The target is a DUF4087 domain-containing protein from Marinobacter.

Target sequence: MTRFTLLLSLLLFQGCAIAKETRCGWLDNPSPGNYWLSDKDGTWIIARQGAEQAEGVELLTPQRETDFVNMNYGYGYSCACIRVEANHDTQLIEKIYKYKQLSLEQCLDDDSIKKRNIRLRSPGERN

Starting nanobody, numbered sequentially along its chain: DVQLQASGGGSVQAGGSLRLSCVASQNITDNTILGWYRQVPGSQRERVALIVGSNALYAGSVEGRFTISRDNAKNSIYLQMNNLKPEDSAVYYCRAIGGRNYWGQGTQVTVSS

Modelled complex:
Amino acid sequence: MTRFTLLLSLLLFQGCAIAKETRCGWLDNPSPGNYWLSDKDGTWIIARQGAEQAEGVELLTPQRETDFVNMNYGYGYSCACIRVEANHDTQLIEKIYKYKQLSLEQCLDDDSIKKRNIRLRSPGERN
Amino acid sequence: DVQLQASGGGSVQAGGSLRLSCVASQNITDNTILGWYRQVPGSQRERVALIVGSNALYAGSVEGRFTISRDNAKNSIYLQMNNLKPEDSAVYYCRAIGGRNYWGQGTQVTVSS
Repeated sequence: MTRFTLLLSLLLFQGCAIAKETRCGWLDNPSPGNYWLSDKDGTWIIARQGAEQAEGVELLTPQRETDFVNMNYGYGYSCACIRVEANHDTQLIEKIYKYKQLSLEQCLDDDSIKKRNIRLRSPGERN
Repeated sequence: DVQLQASGGGSVQAGGSLRLSCVASQNITDNTILGWYRQVPGSQRERVALIVGSNALYAGSVEGRFTISRDNAKNSIYLQMNNLKPEDSAVYYCRAIGGRNYWGQGTQVTVSS
């Protein structure tokens, strides 16, 4: 018991479970408080209204209108890279450190992601 | 495979209009991203317009002058080009993105001053 508890405490103090990574793909903001990123590995939930909320979601403001598809009164999607901490078991984005808007073509021309992510969807909707 | 056939190009004086058409060999849907791109020899192909469902997006240089539209029943994409300028001269390519990227063969637009 004591040895097992000590080992578990050491793991928790190291914080090695979540490393920073850069993820690039379709960044969707279809409605207030809802954000996700869709890339080659699937859909990563950034925020759901009334539920999950990544730290730094306020950084996700479109930088160029010519690279943002406005689907509904300022809500829509773009191509982006974000520097994040993510939980790979749940595919939740927990924290955002940096945000860079890409050209739409950087996602449109990427064969690994183009099938997944043109439509705006709430997290958990079927593709 | 989807085949795209572009047409409607030609020569016109500055201030004139042209309407480009592109017909897909298979059904297009609201999930299909459709677009027009253009290329001048020696330059990279550049985006002119995209349409997703009924939502259109334009390059700044053509906004207010060009209109992209789609007719899913006819498997067709259009580009209405008004108030044409010599810098609009290029080969225009239609594009369809669904499961794969498809490009038309291109149609030449030449605008003389």

All structures and binding effects here are computed estimates, and none has been tested by experiment.

## Arg95 and Gly99

Q: Does giving the binder histidine in place of Arg95 and leucine in place of Gly99 reduce its affinity?

A: Yes, predicted affinity falls sharply, so the starting design remains the parent, the best design so far. In the binder's CDR3 loop, Arg95 forms a salt bridge with target Asp109, while Gly99 grazes target Lys115. The variant has no reliable modelled pose. Histidine, shorter and mostly uncharged, probably cannot keep the bridge, though the leucine may also contribute.

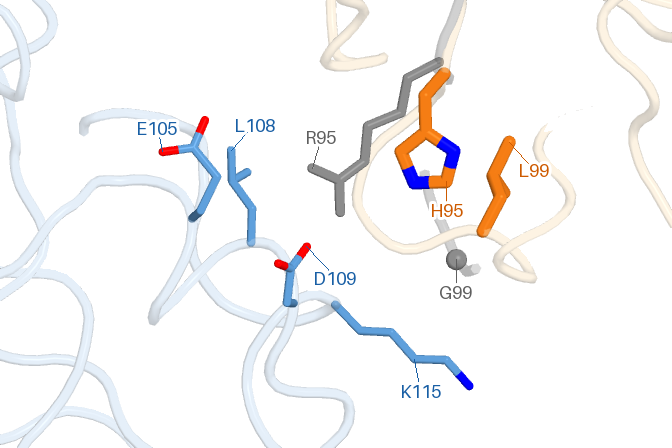
Histidine at 95 and leucine at 99 are overlaid on the parent's pose near target Asp109 and Lys115, with old side chains gray, new ones orange and target residues blue. The close-ups each come from a single predicted structure, whose polar contacts are dashed; the text counts only contacts that most of the models share.

## Gly98 and Arg100

Q: What is the expected outcome of proline in place of Gly98 and histidine in place of Arg100?

A: Binding is likely comparable, and the parent stays. Neither original CDR3 residue holds a steady contact. In a different pose, both replacements brush target Asp109 and Asp111, and the proline also reaches target Leu108. Such light touches seem to add little.

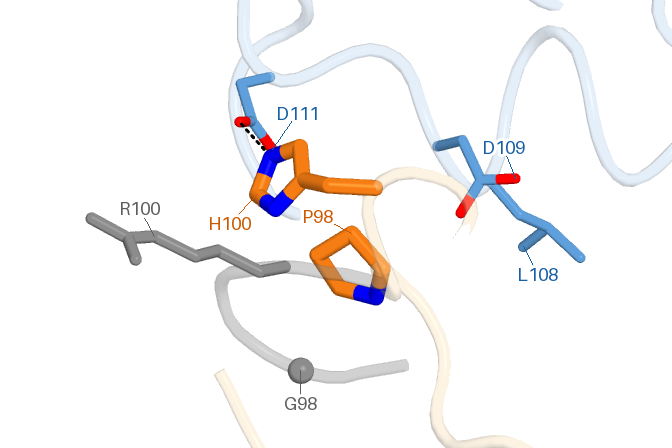
Proline at 98 and histidine at 100 appear near target Leu108, Asp109 and Asp111, with the parent overlaid on the new pose.

## Asn55 and Arg100

Q: With tryptophan in place of Asn55 and serine in place of Arg100, does the variant bind less or more avidly?

A: Much less avidly, by prediction. Asn55 in CDR2 lightly touches target Asn70 and Met71, whereas Arg100 has no steady partner. The variant cannot be placed with confidence. Tryptophan may be too bulky here, but its effect cannot be separated from losing the arginine.

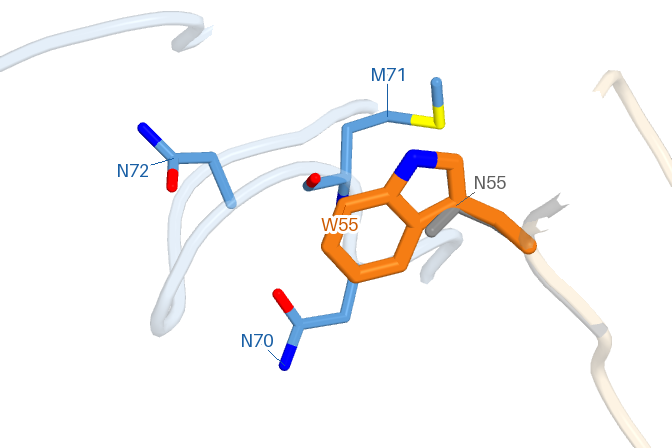
Tryptophan at 55 is overlaid on the parent's pose beside target Asn70, Met71 and Asn72.

## Asn31 and Gly98

Q: Suppose the binder has isoleucine in place of Asn31 and glutamine in place of Gly98. Is that an upgrade?

A: Yes, a predicted upgrade, and this variant becomes the parent. Neither position 31 in CDR1 nor 98 in CDR3 contacts the target steadily, before or after, so their contacts do not explain the gain. The pose shifts, however, and binder Asn55 now hydrogen-bonds to the backbone of target Asn70.

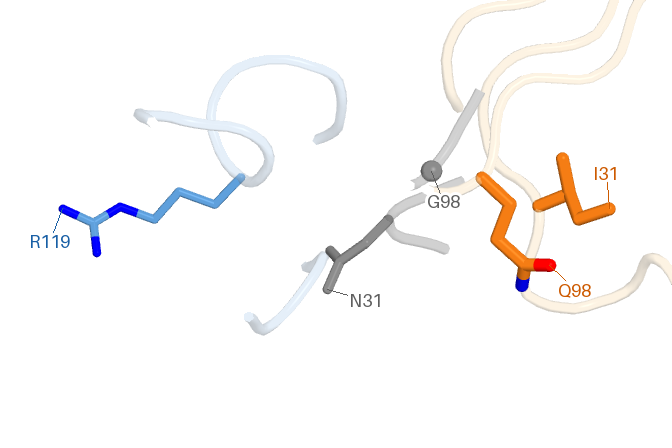
Isoleucine at 31 and glutamine at 98 are shown with target Arg119.

## Thr32 and Asn55

Q: What is the outcome of valine in place of Thr32 and tyrosine in place of Asn55?

A: A large reduction in predicted binding, with no dependable pose. Thr32 in CDR1 only skims target Glu125, while Asn55 bonds to the backbone of target Asn70. A tyrosine ring is unlikely to reproduce the small amide's geometry, although valine also removes a hydroxyl that could matter.

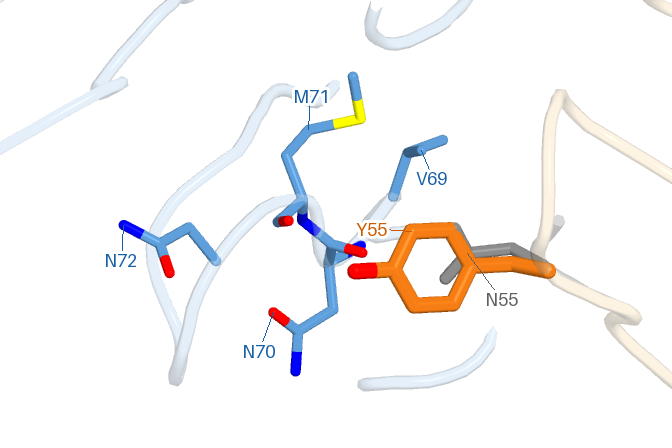
Tyrosine at 55 is overlaid on the parent's pose near target Val69, Asn70 and Met71.

## Val52 and Leu57

Q: Is the variant with isoleucine in place of Val52 and phenylalanine in place of Leu57 predicted to improve on the parent?

A: No, it is a long step backward. In CDR2, Val52 rests against target Val69, and Leu57 lies loosely among target Glu65, Thr66, Phe68, Val69 and Leu104. No convincing pose emerges for the variant. Both mutations add bulk near target Val69, so either could be crowding it.

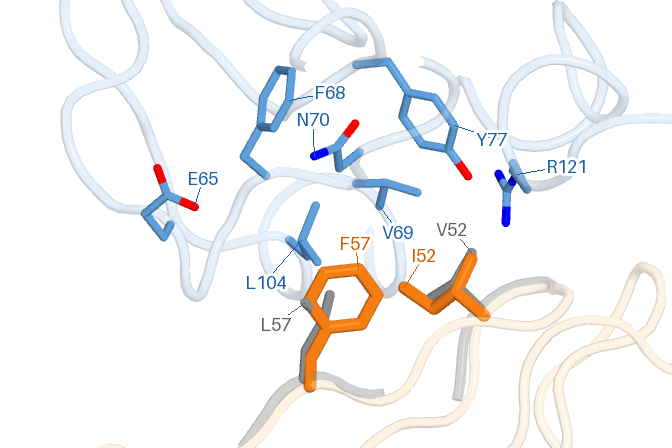
Isoleucine at 52 and phenylalanine at 57 are overlaid on the parent's pose near target Phe68, Val69, Tyr77 and Leu104.

## Asn55 and Ile97

Q: Do aspartate in place of Asn55 and leucine in place of Ile97 reduce affinity?

A: Yes, modelled affinity drops steeply, and the pose becomes uncertain. Aspartate has asparagine's shape, but its charged side chain cannot donate a hydrogen bond, which may break the link to the target's Asn70 backbone. Leucine branches differently from Ile97 and may disturb that CDR3 residue's fit against target Leu108.

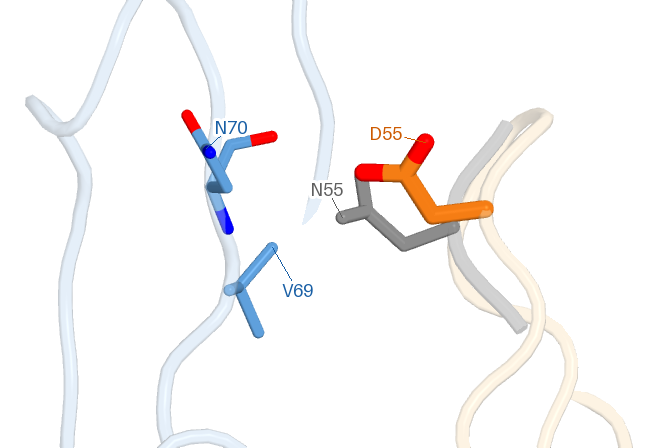
Aspartate at 55 is overlaid on the parent's pose beside target Val69 and Asn70.

## Leu50

Q: What is the expected outcome of asparagine in place of Leu50?

A: Binding is likely much impaired, and no trustworthy pose remains. Leu50 in CDR2 only brushes Leu104, Glu105 and Leu108 on the target's helix, yet this mutation alone causes the loss. A polar amide beside those leucines would probably shed water without gaining hydrogen bonds in return.

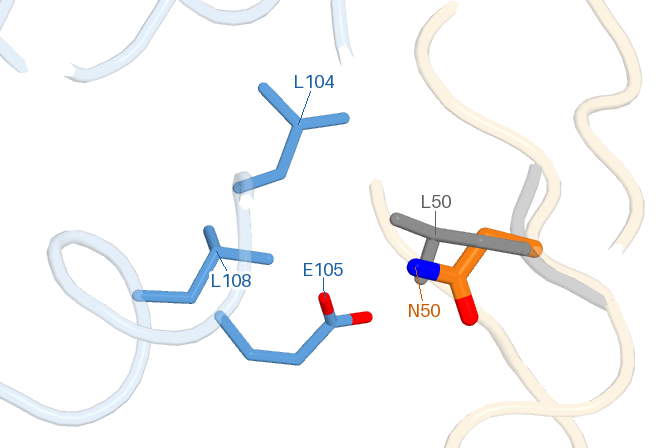
Asparagine at 50 is overlaid on the parent's pose near target Leu104, Glu105 and Leu108.

## Asn55 and Arg95

Q: With leucine in place of Asn55 and lysine in place of Arg95, is binding less or more avid?

A: Far less avid in the prediction, which finds no settled pose. Leucine's side chain cannot hydrogen-bond to the target's Asn70 backbone. Lysine keeps the positive charge but lacks the flat, forked group that arginine offers target Asp109. Either change could be responsible.

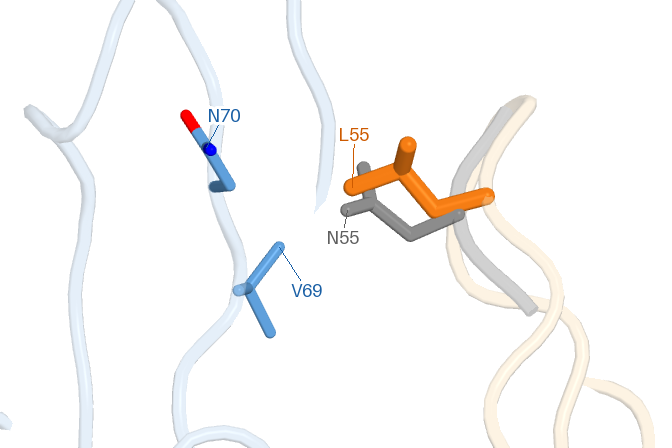
Leucine at 55 is overlaid on the parent's pose beside target Val69 and Asn70.

## Leu57 and Gly99

Q: Suppose the binder has tyrosine in place of both Leu57 and Gly99. Is that an upgrade?

A: No, a large predicted downgrade. The pose shifts, and Tyr57 trades leucine's scattered light contacts for packing against target Val69 and a hydrogen bond to the target's Asn70 backbone. Tyr99 grazes target Lys115, where glycine had no steady contact. These gains do not explain the loss, though accommodating the rings may worsen the overall fit.

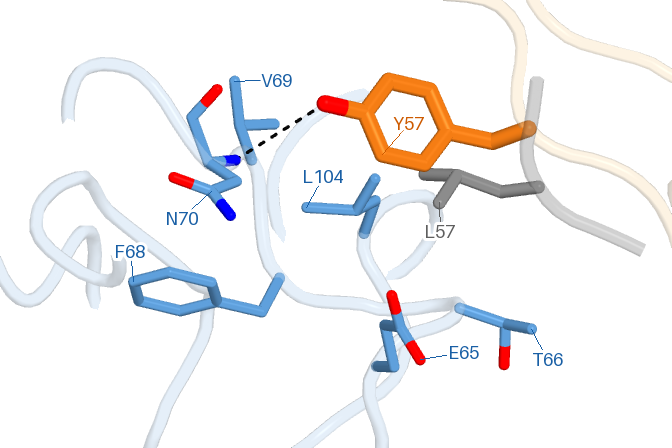
Tyrosine at 57 is shown with target Thr66, Val69, Asn70 and Leu104.

## Leu57

Q: What is the outcome of phenylalanine in place of Leu57 on its own?

A: A large reduction in predicted binding, leaving no credible pose. The space bordered by target Glu65, Thr66, Phe68, Val69 and Leu104 seems to suit leucine better than a rigid aromatic ring. This mutation could by itself account for the earlier loss alongside isoleucine at 52.

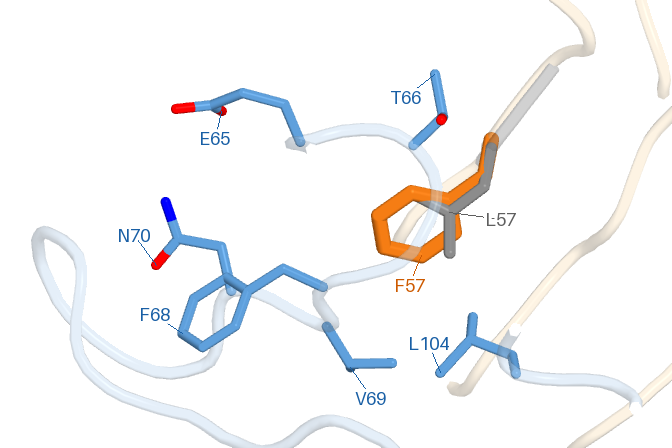
Phenylalanine at 57 is overlaid on the parent's pose among target Glu65, Thr66, Phe68, Val69 and Leu104.

## Ile33 and Leu57

Q: Are leucine in place of Ile33 and phenylalanine in place of Leu57 predicted to improve on the parent?

A: No, they are a major step backward, again without a reliable pose. Ile33 in CDR1 makes only glancing contact with target Leu108. Since phenylalanine at 57 is already damaging alone, the result shows only that leucine at 33 does not rescue it.

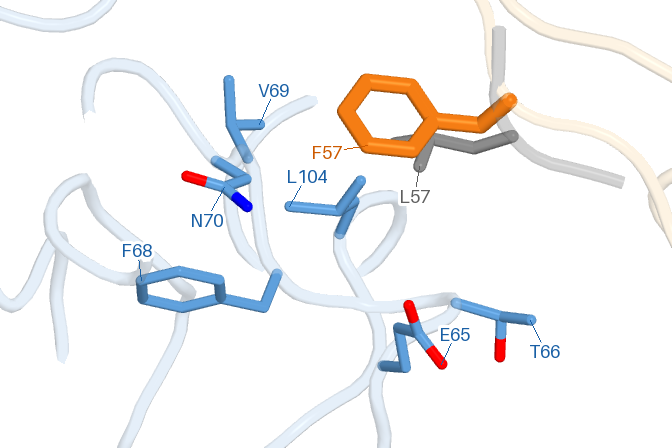
Phenylalanine at 57 is shown with target Thr66, Phe68, Val69 and Leu104.

## Gly53 and Tyr58

Q: Do tyrosine in place of Gly53 and tryptophan in place of Tyr58 reduce affinity?

A: Yes, predicted affinity decreases greatly. In CDR2, Gly53 just reaches target Ser122, whereas Tyr53 lies against target Met71 and hydrogen-bonds to the target's Ile118 backbone. Position 58 skims target Thr66 either way.

The pose shifts, bringing binder Ile33, Leu57 and Ile97 against target Arg116, Thr66 and Lys115, respectively. The added contacts leave the loss unexplained.

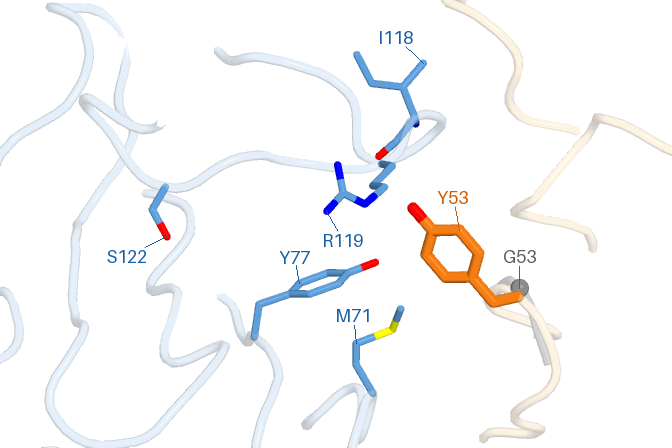
Tyrosine at 53 is shown with target Met71, Tyr77, Ile118 and Ser122.

## Gly99 and Arg100

Q: What is the expected outcome of asparagine in place of Gly99 and glutamate in place of Arg100?

A: Binding is likely severely impaired, with the pose unresolved. Neither parent residue has a steady target partner, so the cause may be indirect. Glycine may permit a backbone turn that CDR3 needs, or glutamate may be repelled by target Asp109 and Asp111.

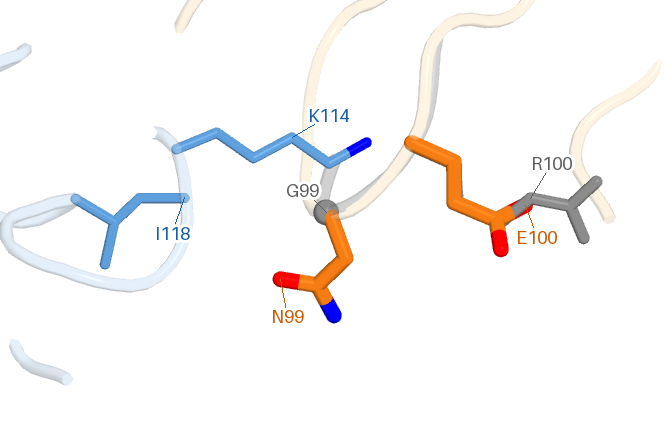
Asparagine at 99 and glutamate at 100 are overlaid on the parent's pose with target Lys114 and Ile118.

## Val52 and Leu57 again

Q: With proline in place of Val52 and methionine in place of Leu57, does the variant bind less or more avidly?

A: Less avidly, as modelled. Pro52 keeps the packing against target Val69 and adds a backbone hydrogen bond to target Tyr77, while Met57 settles against target Thr66, Val69 and Leu104.

As the pose shifts, binder Thr32 and Ile33 engage target Arg116, and binder Ile97 meets target Lys115. However, binder Asn55 loses its bond to the target's Asn70 backbone, which may outweigh these gains.

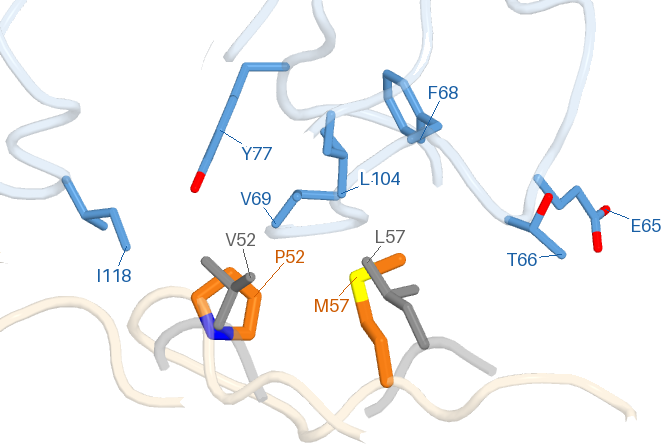
Proline at 52 and methionine at 57 are shown with target Thr66, Val69, Tyr77 and Leu104.

## Asn55 and Ile97 again

Q: Suppose the binder has aspartate in place of Asn55 and proline in place of Ile97. Is that an upgrade?

A: No, a steep predicted downgrade with no clear pose. Aspartate again puts the bond to the target's Asn70 backbone at risk. Proline restricts the CDR3 backbone and replaces the side chain lying against target Leu108, so either mutation may contribute.

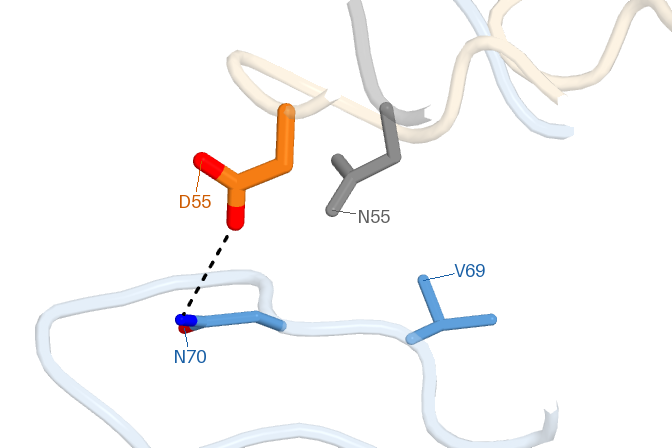
Aspartate at 55 is shown with target Val69 and Asn70.

## Val52

Q: What is the outcome of isoleucine in place of Val52 on its own?

A: An improvement in predicted binding, making this variant the parent. Ile52 still presses against target Val69, and binder Asn55 now packs there too. One extra carbon probably tightens the hydrophobic fit while preserving valine's branching. The earlier loss with this mutation therefore points to its companion, phenylalanine at 57.

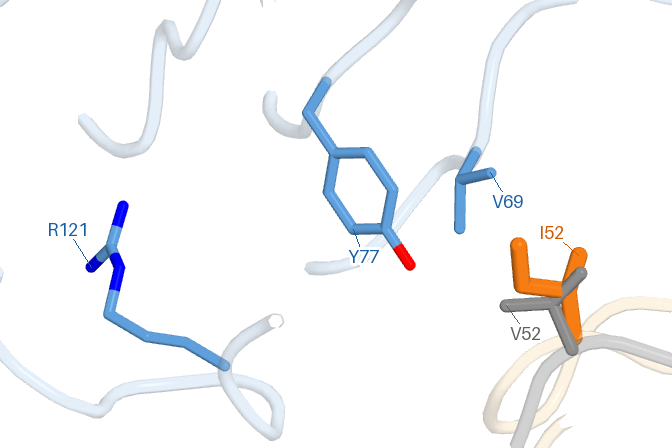
Isoleucine at 52 is shown with target Val69, Tyr77 and Arg121.

## Ile31 and Gly53

Q: Is the variant with asparagine in place of Ile31 and aspartate in place of Gly53 predicted to improve on the parent?

A: Yes, and both mutations carry forward. Neither position has a steady contact beforehand. Asp53 now packs against target Met71 and Tyr77 and hydrogen-bonds to that tyrosine, while the restored Asn31 brushes target Asn117. Binder Leu50 also closes onto target Leu104 and Leu108.

A carboxylate is a good partner for a tyrosine hydroxyl, which could explain the gain, but neither mutation is tested alone.

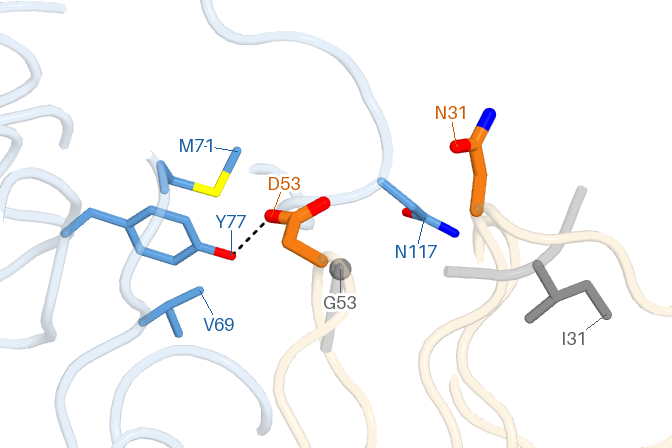
Asparagine at 31 and aspartate at 53 are shown with target Met71, Tyr77 and Asn117.

## Asn31 and Ile52

Q: Do tyrosine in place of Asn31 and tryptophan in place of Ile52 reduce affinity?

A: Yes, computed affinity falls heavily, no firm pose emerges, and the parent stays. Ile52 fits against target Val69 and Tyr77, where tryptophan's double ring is probably too large. Tyrosine at 31 may also crowd target Asn117, which asparagine only grazes.

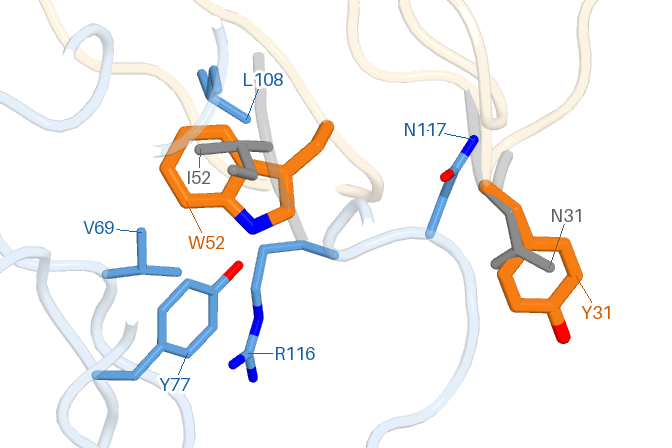
Tyrosine at 31 and tryptophan at 52 are overlaid on the parent's pose near target Val69, Tyr77 and Asn117.

## What the predictions favor

The best design has isoleucine in place of Val52, aspartate in place of Gly53 and glutamine in place of Gly98. It is predicted to bind far better than the starting nanobody, with a confidently modelled interface.

Final sequence: DVQLQASGGGSVQAGGSLRLSCVASQNITDNTILGWYRQVPGSQRERVALIIDSNALYAGSVEGRFTISRDNAKNSIYLQMNNLKPEDSAVYYCRAIQGRNYWGQGTQVTVSS

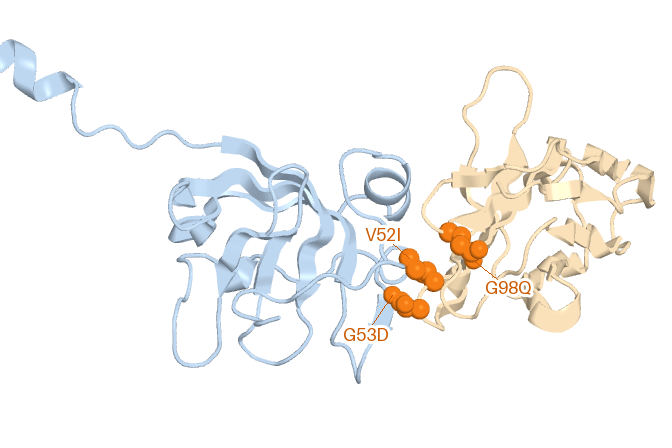
The final complex shows the target in pale blue and the binder in pale orange, with side chains that differ from the start as orange spheres.

The predictions favor positive and polar partners for the target's acidic residues. Binder Arg47 forms salt bridges with target Asp67 and Glu105, binder Tyr37 hydrogen-bonds to that glutamate, and binder Arg95 pairs with target Asp109. Binder Arg47 and Asn101 also bond to the target's backbone at Thr66 and Leu108, respectively. Of these binder residues, only Arg95 is ever mutated, so the case for the others rests on modelled contacts.

Hydrophobic patches favor medium-sized aliphatic side chains: binder Leu50 against target Leu104 and Leu108, binder Ile97 against target Leu108 and Lys115, and binder Ile52 against target Val69 and Tyr77. Nearby, short polar groups suit the target's strands, with binder Asp53 bonding to target Tyr77 and binder Asn55 to the target's Asn70 backbone. Binder Ile33 and the backbone of binder Ile97 hold target Asn117, while binder Gln98 has no evident contact role.

Within the binder, the predictions argue most directly against asparagine at 50 and phenylalanine at 57. Paired mutations also counsel against replacing Asn55, Arg95, Ile97 or Gly99, and against large rings at 52, 53 or 57. Overall, they favor modest additions to CDR2 that preserve its existing hydrogen bond and packing.